The target is UPF0235 protein HKL88_03175 from a Bacteroidia bacterium.

Target sequence: MLVIFVKVKPGASHNELHVESPNMLSVKIKAKPVDGQANRYLVDYLAEKLNISRSKITIQKGASSRMKRIALGMVQSEWDEILKKISA

Starting nanobody, numbered sequentially like the target: QVQLQESGGGLVQAGGSLRLSCAASGNSISDSFSGWYRQAPGKEREFVAGIWGEDETFYADSVKGRFTISRDNAKNTVYLQMNSLKPEDTAVYYCAVEDDPLSSSDEYKEYWGQGTQVTVSS

Predicted starting complex, target first:
């Protein structure tokens, strides 16, 4: 199980994802930051953008903060390949 | 609300070191994401390093192993130790802090310093 960090900017005009470092993404999402709404939207967007099942994405820490500690159900080599694809 | 003041920039020869400081006044930054970004002439601002929580640190690939971010909560200050500097590290370096996301406010806020010039000569 691999851990990454996602810095979320909710309430944006459009969804957007940037790779800041091998273990940190910066993500803008259109969802408002109210309650759990942004977290569900974030997981859906990440699943789509990373082309993985939602079941492989778990928010471990930061459910009520803009910085999320996220567990990915994969190994480092799989993550490295995903990083290459989303950076291209 | 937070006000940020960078210091420690300057001119250094390749292979040298500099330590940048970002002193925050106002609210504590201990629970916030704090980061260093840089912008070279004609380029977009890019992420350099970040720190969050107790021990979570993040580095751009181009600086990993050479730069170290740290935070002194008692001084409300973030540091960037830059070792083994290269001419391509030449840029204006900016400190940024994101507001506490556990606040009752729905507003996302970012605070930025004015920048400090780092010039690495070959």

All structures and binding changes here are computed predictions, not laboratory measurements.

## Variant 1

Problem: The binder takes tryptophan in place of Tyr59, asparagine in place of Leu102 and glutamine in place of Tyr108. Tyr59 grazes target Ser21 and Pro22, Leu102 meets target Ser64, and Tyr108 lies against target Lys9 and Arg66. Is weaker binding predicted?

Solution: No, comparable binding is predicted, and the starting design stays. The pose shifts: Gln108 hydrogen-bonds to the backbone of target Arg66, while binder Glu98 loses its salt bridge to target Lys7. Gains and losses may cancel.

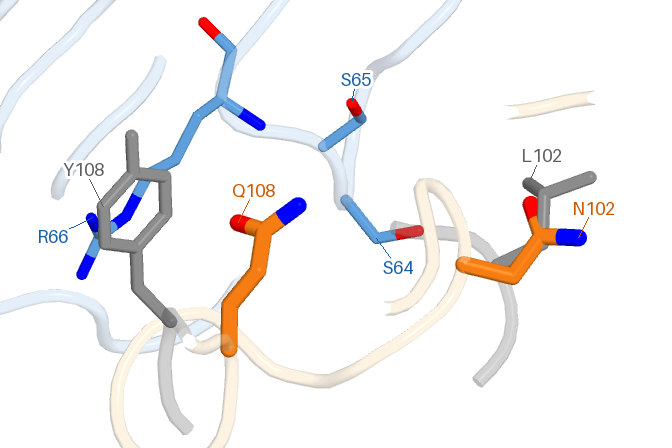
Gln108 and Asn102 near target Ser64, Ser65 and Arg66, with the old binder laid onto the new pose (old side chains gray, new orange, target blue). Throughout, dashed lines are the polar contacts of just the one model drawn; the text goes by what most predictions agree on, which may be fewer bonds.

## Variant 2

Problem: In CDR2, Phe58 rests on target Phe5, Asn23 and Met24. Does isoleucine in its place compromise predicted recognition?

Solution: Yes, predicted recognition suffers, and no reliable pose emerges. A branched side chain probably cannot cover this largely hydrophobic patch as a flat ring does.

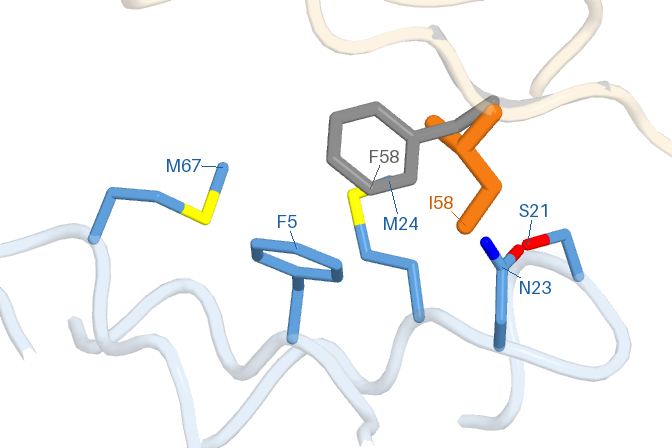
Isoleucine in place of Phe58, laid onto the earlier pose beside target Phe5, Asn23 and Met24.

## Variant 3

Problem: Phenylalanine goes in place of peripheral Tyr59, alanine in place of Glu98, which pairs with target Lys7, and isoleucine in place of Leu102, beside target Ser64. Determine whether predicted binding rises.

Solution: No, it stays flat, and nothing is kept. Ile102 meets target Ser65. Ala98 makes no lasting contact, but binder Glu110 switches from target Lys9 to Lys7, perhaps compensating.

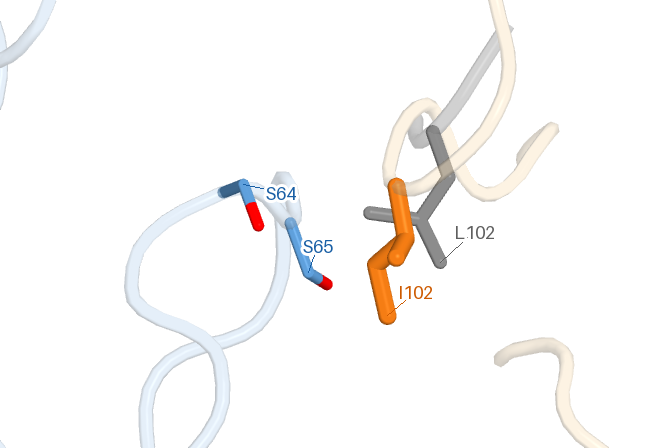
Isoleucine in place of Leu102, near target Ser64 and Ser65.

## Variant 4

Problem: In CDR2, Glu56 leans on target Phe5. Is valine in its place a predicted gain or loss?

Solution: Seemingly a gain, making this the best design so far. Val56 keeps the contact, and a nonpolar group probably suits the ring better than a carboxylate does. The gain comes despite binder Glu110 losing its salt bridge to target Lys9.

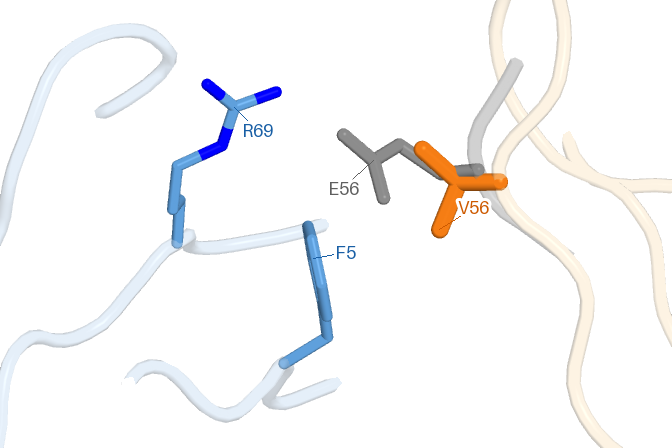
Valine in place of Glu56, near target Phe5 and Arg69.

## Variant 5

Problem: Leucine goes in place of Phe33, aspartate in place of Glu98 and glutamate in place of Asp106. On the target, Phe33 touches Lys7, Met24 and Met67, Glu98 pairs with Lys7, and Asp106 meets Pro33. Say whether this hurts or helps predicted binding.

Solution: It hurts badly, leaving no dependable pose. Losing the CDR1 ring is a plausible cause, though the three changes cannot be separated.

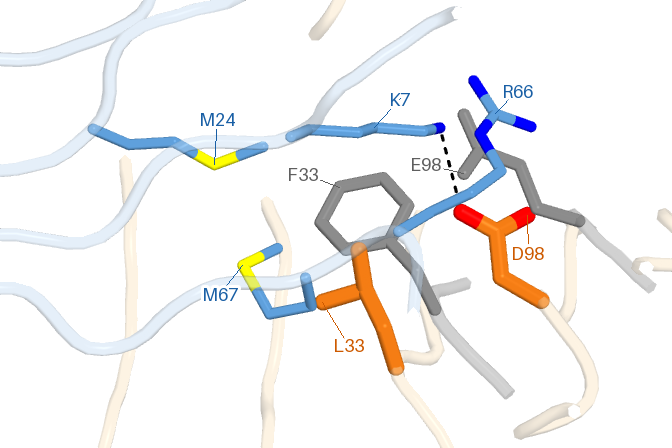
Leu33 and Asp98 with target Lys7, Met24, Arg66 and Met67.

## Variant 6

Problem: Isoleucine goes in place of Tyr59, which skims target Ser21 and Pro22, and aspartate in place of Glu98, the partner of target Lys7. Is this variant expected to bind less well than the best design so far?

Solution: No, better binding is expected, and both changes are carried forward. Ile59 remains peripheral and Asp98 keeps the salt bridge, while binder Tyr37 loses its hydrogen bond to that lysine. The contacts do not explain the gain or single out either change.

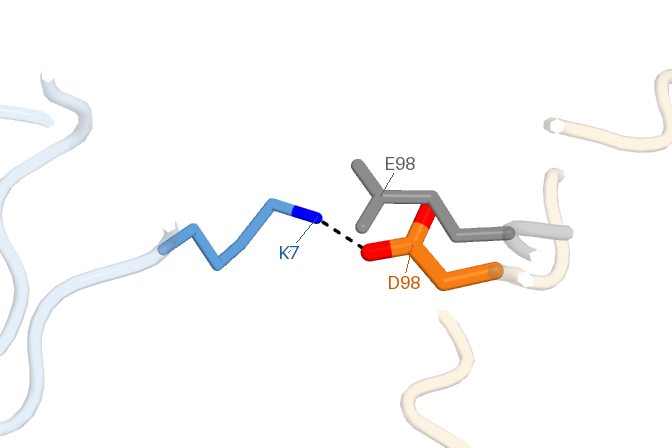
Aspartate in place of Glu98, beside target Lys7.

## Variant 7

Problem: Arginine goes in place of Phe58, which covers target Phe5, Asn23 and Met24. Glycine goes in place of Tyr108, which now hydrogen-bonds to target Lys7 besides touching Lys9 and Arg66. Is predicted recognition compromised?

Solution: Yes, severely, with no credible pose. Charge on a hydrophobic patch and the loss of a whole CDR3 side chain could each be responsible.

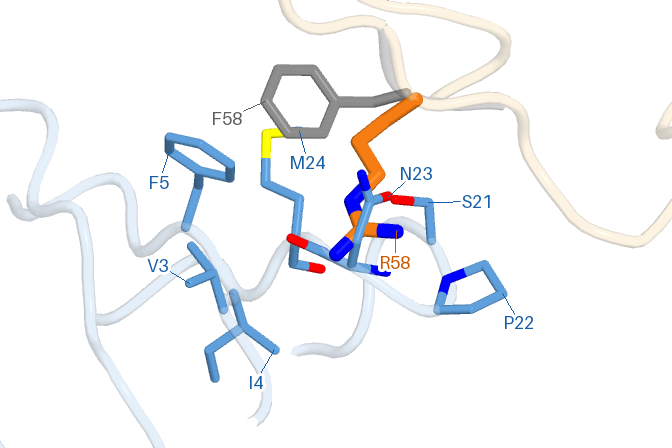
Arginine in place of Phe58, laid onto the earlier pose near target Phe5, Asn23 and Met24.

## Variant 8

Problem: Determine whether predicted binding rises with leucine alone in place of Phe58, the ring against target Phe5, Asn23 and Met24.

Solution: No, it falls steeply, and the pose is uncertain. With isoleucine also faring poorly, the site appears to need aromatic shape as well as hydrophobicity.

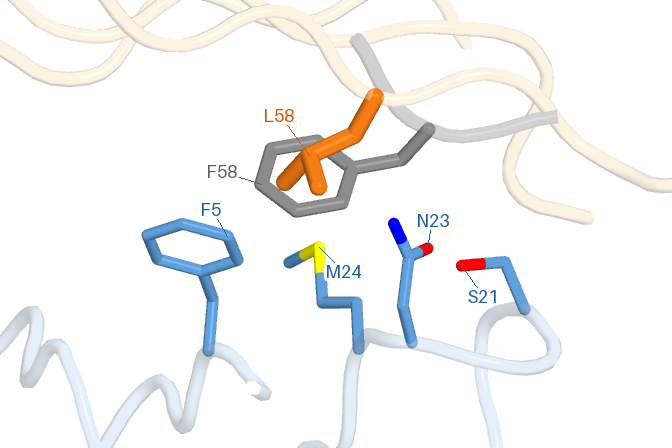
Leucine in place of Phe58, with target Phe5, Asn23 and Met24.

## Variant 9

Problem: Phe33 nestles among target Lys7, Met24 and Met67. Is tyrosine in its place a predicted gain or loss?

Solution: Seemingly a loss. Tyr33 touches the same three residues, so the contacts offer no explanation, but its hydroxyl may be poorly accommodated beside the methionines.

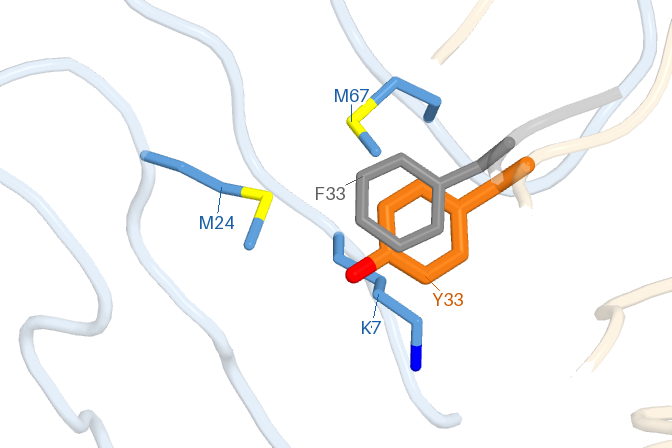
Tyrosine in place of Phe33, among target Lys7, Met24 and Met67.

## Variant 10

Problem: Tyr108 engages target Lys7, Lys9 and Arg66. Say whether serine in its place hurts or helps predicted binding.

Solution: It hurts greatly. Ser108 only brushes target Arg66 and is probably too short to fill the site. New links from binder Ser104 to target Ser64 and binder Glu110 to target Lys7 do not make up for it.

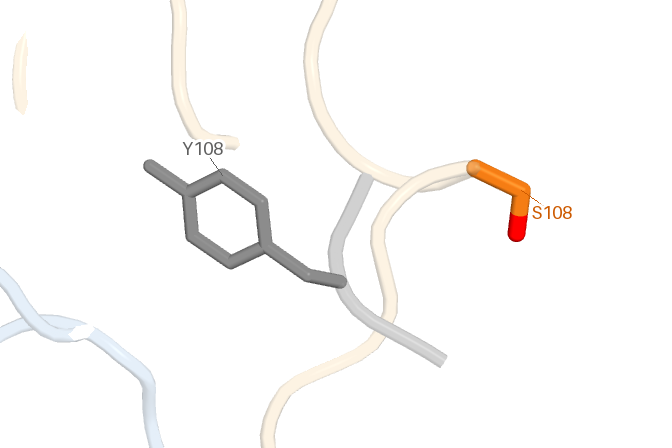
Serine in place of Tyr108, with the old binder laid onto the new pose and no target residue close enough to draw.

## Variant 11

Problem: Aspartate goes in place of Pro101, which grazes target Ser64, and asparagine in place of Tyr108, which engages target Lys7, Lys9 and Arg66. Is weaker binding predicted?

Solution: No, comparable binding is predicted, and the best design so far stands. Asp101 has no persistent contact, and Asn108 lightly touches target Lys9, Pro10 and Arg66. As with glutamine earlier, an amide seems tolerable here, at least alongside other changes.

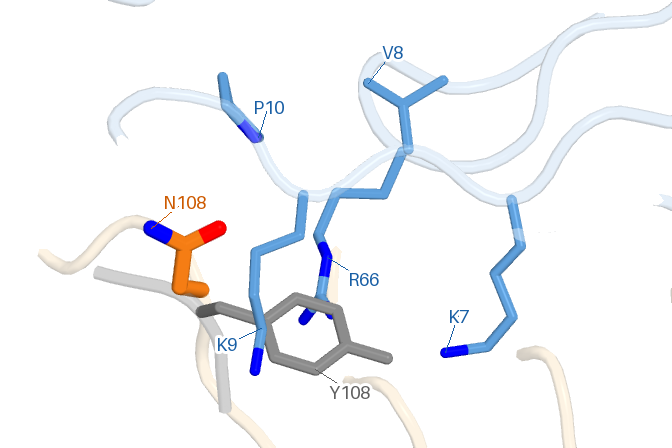
Asparagine in place of Tyr108, near target Lys9, Pro10 and Arg66.

## Variant 12

Problem: Glutamate goes in place of Asp99, which skims target Arg66, and lysine in place of Glu110, currently without a stable partner. Is predicted recognition compromised?

Solution: Yes, heavily, and no trustworthy pose remains. Lys110 may be repelled by this positively charged face, or the longer Glu99 may disturb CDR3.

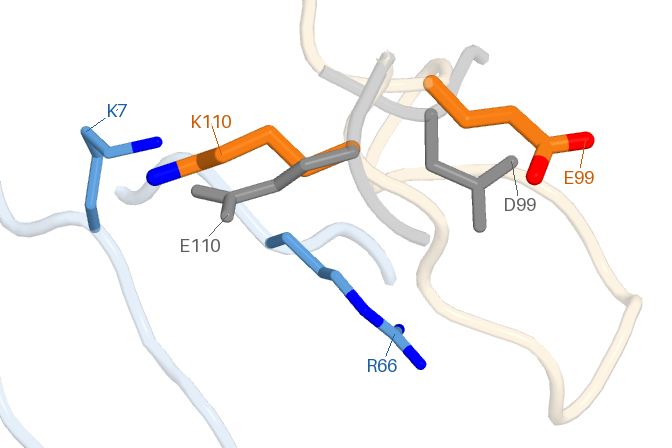
Lys110 and Glu99, laid onto the earlier pose near target Lys7 and Arg66.

## Variant 13

Problem: Aspartate goes in place of Pro101, tyrosine in place of Glu107 and asparagine in place of Tyr108. On the target, Pro101 grazes Ser64, Glu107 makes a backbone hydrogen bond to Arg66, and Tyr108 engages Lys7, Lys9 and Arg66. Determine whether predicted binding rises.

Solution: Yes, it rises, and all three changes are kept. Tyr107 settles against target Pro10 and Pro33. Asn108 touches target Lys9 and hydrogen-bonds to the Pro10 backbone and, through its own backbone, to Arg66. Asp101 remains unengaged. Only Tyr107 distinguishes this from variant 11, so it earns the credit in this setting, probably because aromatic rings pack well against prolines.

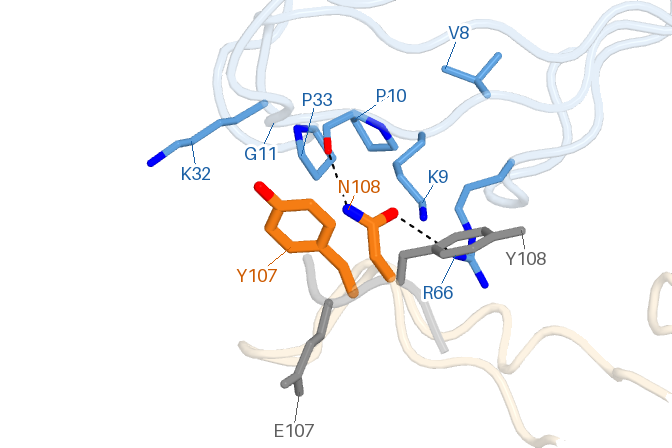
Tyr107 and Asn108 with target Lys9, Pro10, Pro33 and Arg66.

## Variant 14

Problem: Threonine goes in place of both Phe33 and Val56, and leucine in place of Ile59. On the target, Phe33 touches Lys7, Met24 and Met67, Val56 meets Phe5, and Ile59 skims Ser21 and Pro22. Is this a predicted gain or loss?

Solution: Seemingly a large loss. Thr56 and Leu59 preserve their contacts, but Thr33 reaches only target Met67, and binder Thr57 loses its backbone hydrogen bond to target Asn23. The missing ring is the likeliest cause, though it is not isolated.

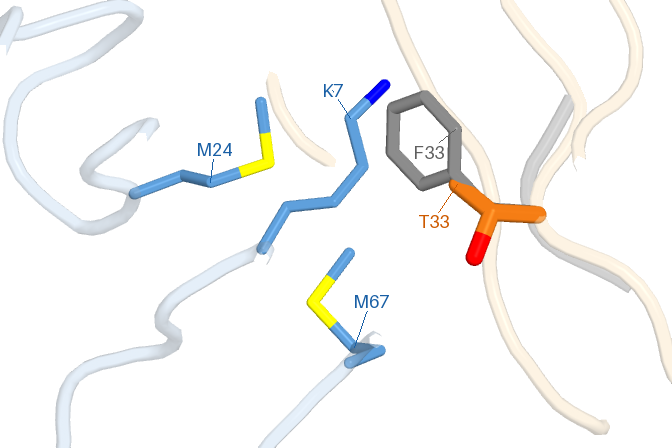
Threonine in place of Phe33, with target Lys7, Met24 and Met67.

## Variant 15

Problem: Tryptophan goes in place of Phe33, asparagine in place of Asp98 and aspartate in place of Tyr107. On the target, Phe33 touches Lys7, Met24 and Met67, Asp98 engages Lys7 and Arg66, and Tyr107 rests on Pro10 and Pro33. Say whether this hurts or helps predicted binding.

Solution: It hurts sharply, with no convincing pose. Crowding at position 33, a lost salt bridge and lost proline packing could all contribute.

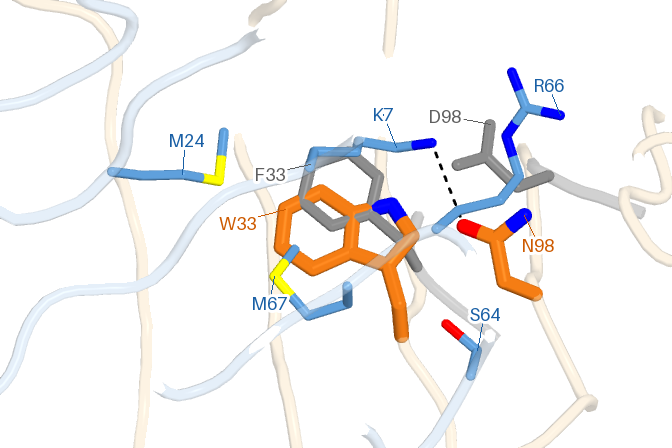
Trp33 and Asn98 with target Lys7, Met24, Arg66 and Met67.

## Variant 16

Problem: Serine goes in place of Phe33, threonine in place of Asp99 and lysine in place of Asn108. On the target, Phe33 covers Lys7, Met24 and Met67, Asp99 brushes Arg66, and Asn108 contacts Lys9, Pro10 and Arg66. Is this variant expected to bind less well than the best design so far?

Solution: Yes, much weaker binding is predicted, and the pose is unresolved. Removing the ring and adding positive charge near basic target residues may both be costly.

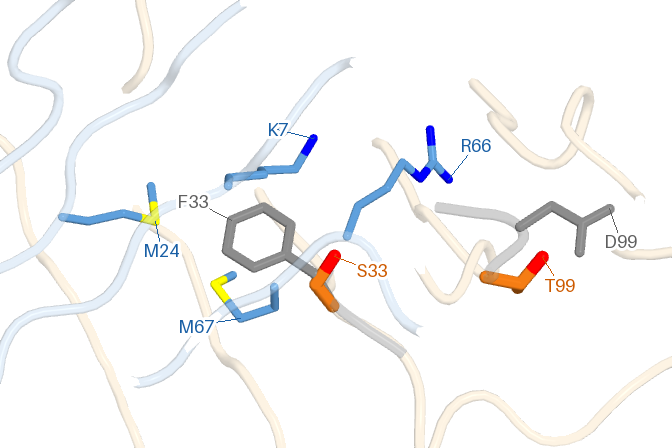
Ser33 and Thr99, laid onto the earlier pose near target Lys7, Met24, Arg66 and Met67.

## Variant 17

Problem: Does serine alone in place of Phe33, the ring against target Lys7, Met24 and Met67, compromise predicted recognition?

Solution: Yes, severely. Ser33 scarcely reaches target Lys7 and Met67, and a restored hydrogen bond from binder Tyr37 to target Lys7 does not compensate. Serine probably leaves the hydrophobic patch unfilled.

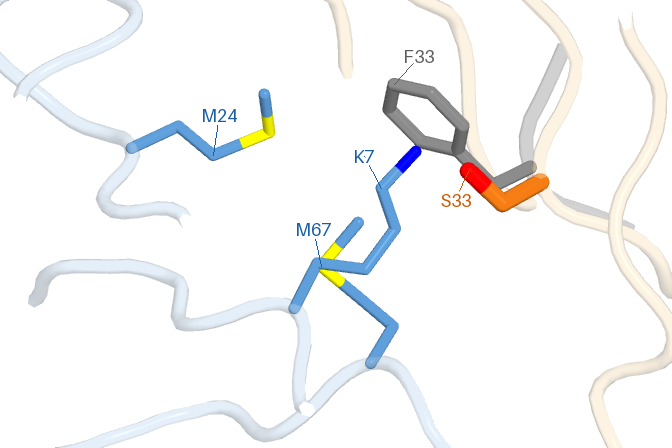
Serine in place of Phe33, with target Lys7, Met24 and Met67.

## The resulting design

Variant 13 is the overall best, carrying Val56, Ile59, Asp98, Asp101, Tyr107 and Asn108. It has a confidently modelled interface and is predicted to bind far better than the starting design.

Final sequence: QVQLQESGGGLVQAGGSLRLSCAASGNSISDSFSGWYRQAPGKEREFVAGIWGEDVTFIADSVKGRFTISRDNAKNTVYLQMNSLKPEDTAVYYCAVDDDDLSSSDYNKEYWGQGTQVTVSS

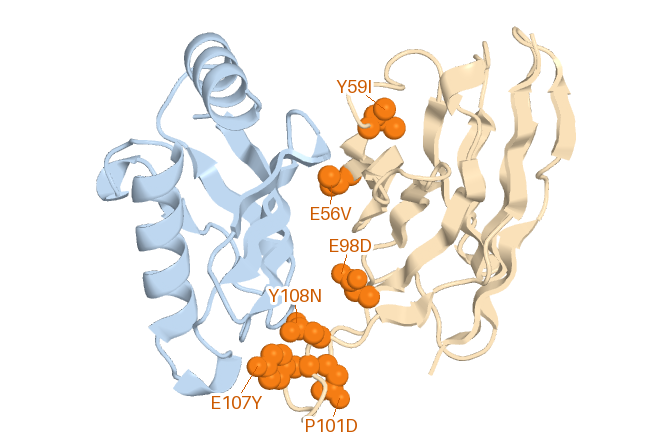
The final complex, with the target pale blue, the binder pale orange and changed side chains as orange spheres.

## What the target wants

The predictions favor phenylalanine at binder positions 33 and 58, covering target Phe5, Met24 and Met67, with nonpolar valine at 56 beside target Phe5. Binder Phe47 and Trp52 also touch this surface but are untested.

In CDR3, they favor tyrosine at 107 against target Pro10 and Pro33, and an acid within reach of target Lys7, supplied here by Asp98 and Glu110. Position 108 accommodates tyrosine or, alongside other changes, an amide that can hydrogen-bond to the target backbone. Positions 59, 101 and 102 seem more permissive.

The predictions argue against replacing either phenylalanine or shrinking position 108 to serine. Added positive charge also looks unfavorable, although it appears only in combination with other changes.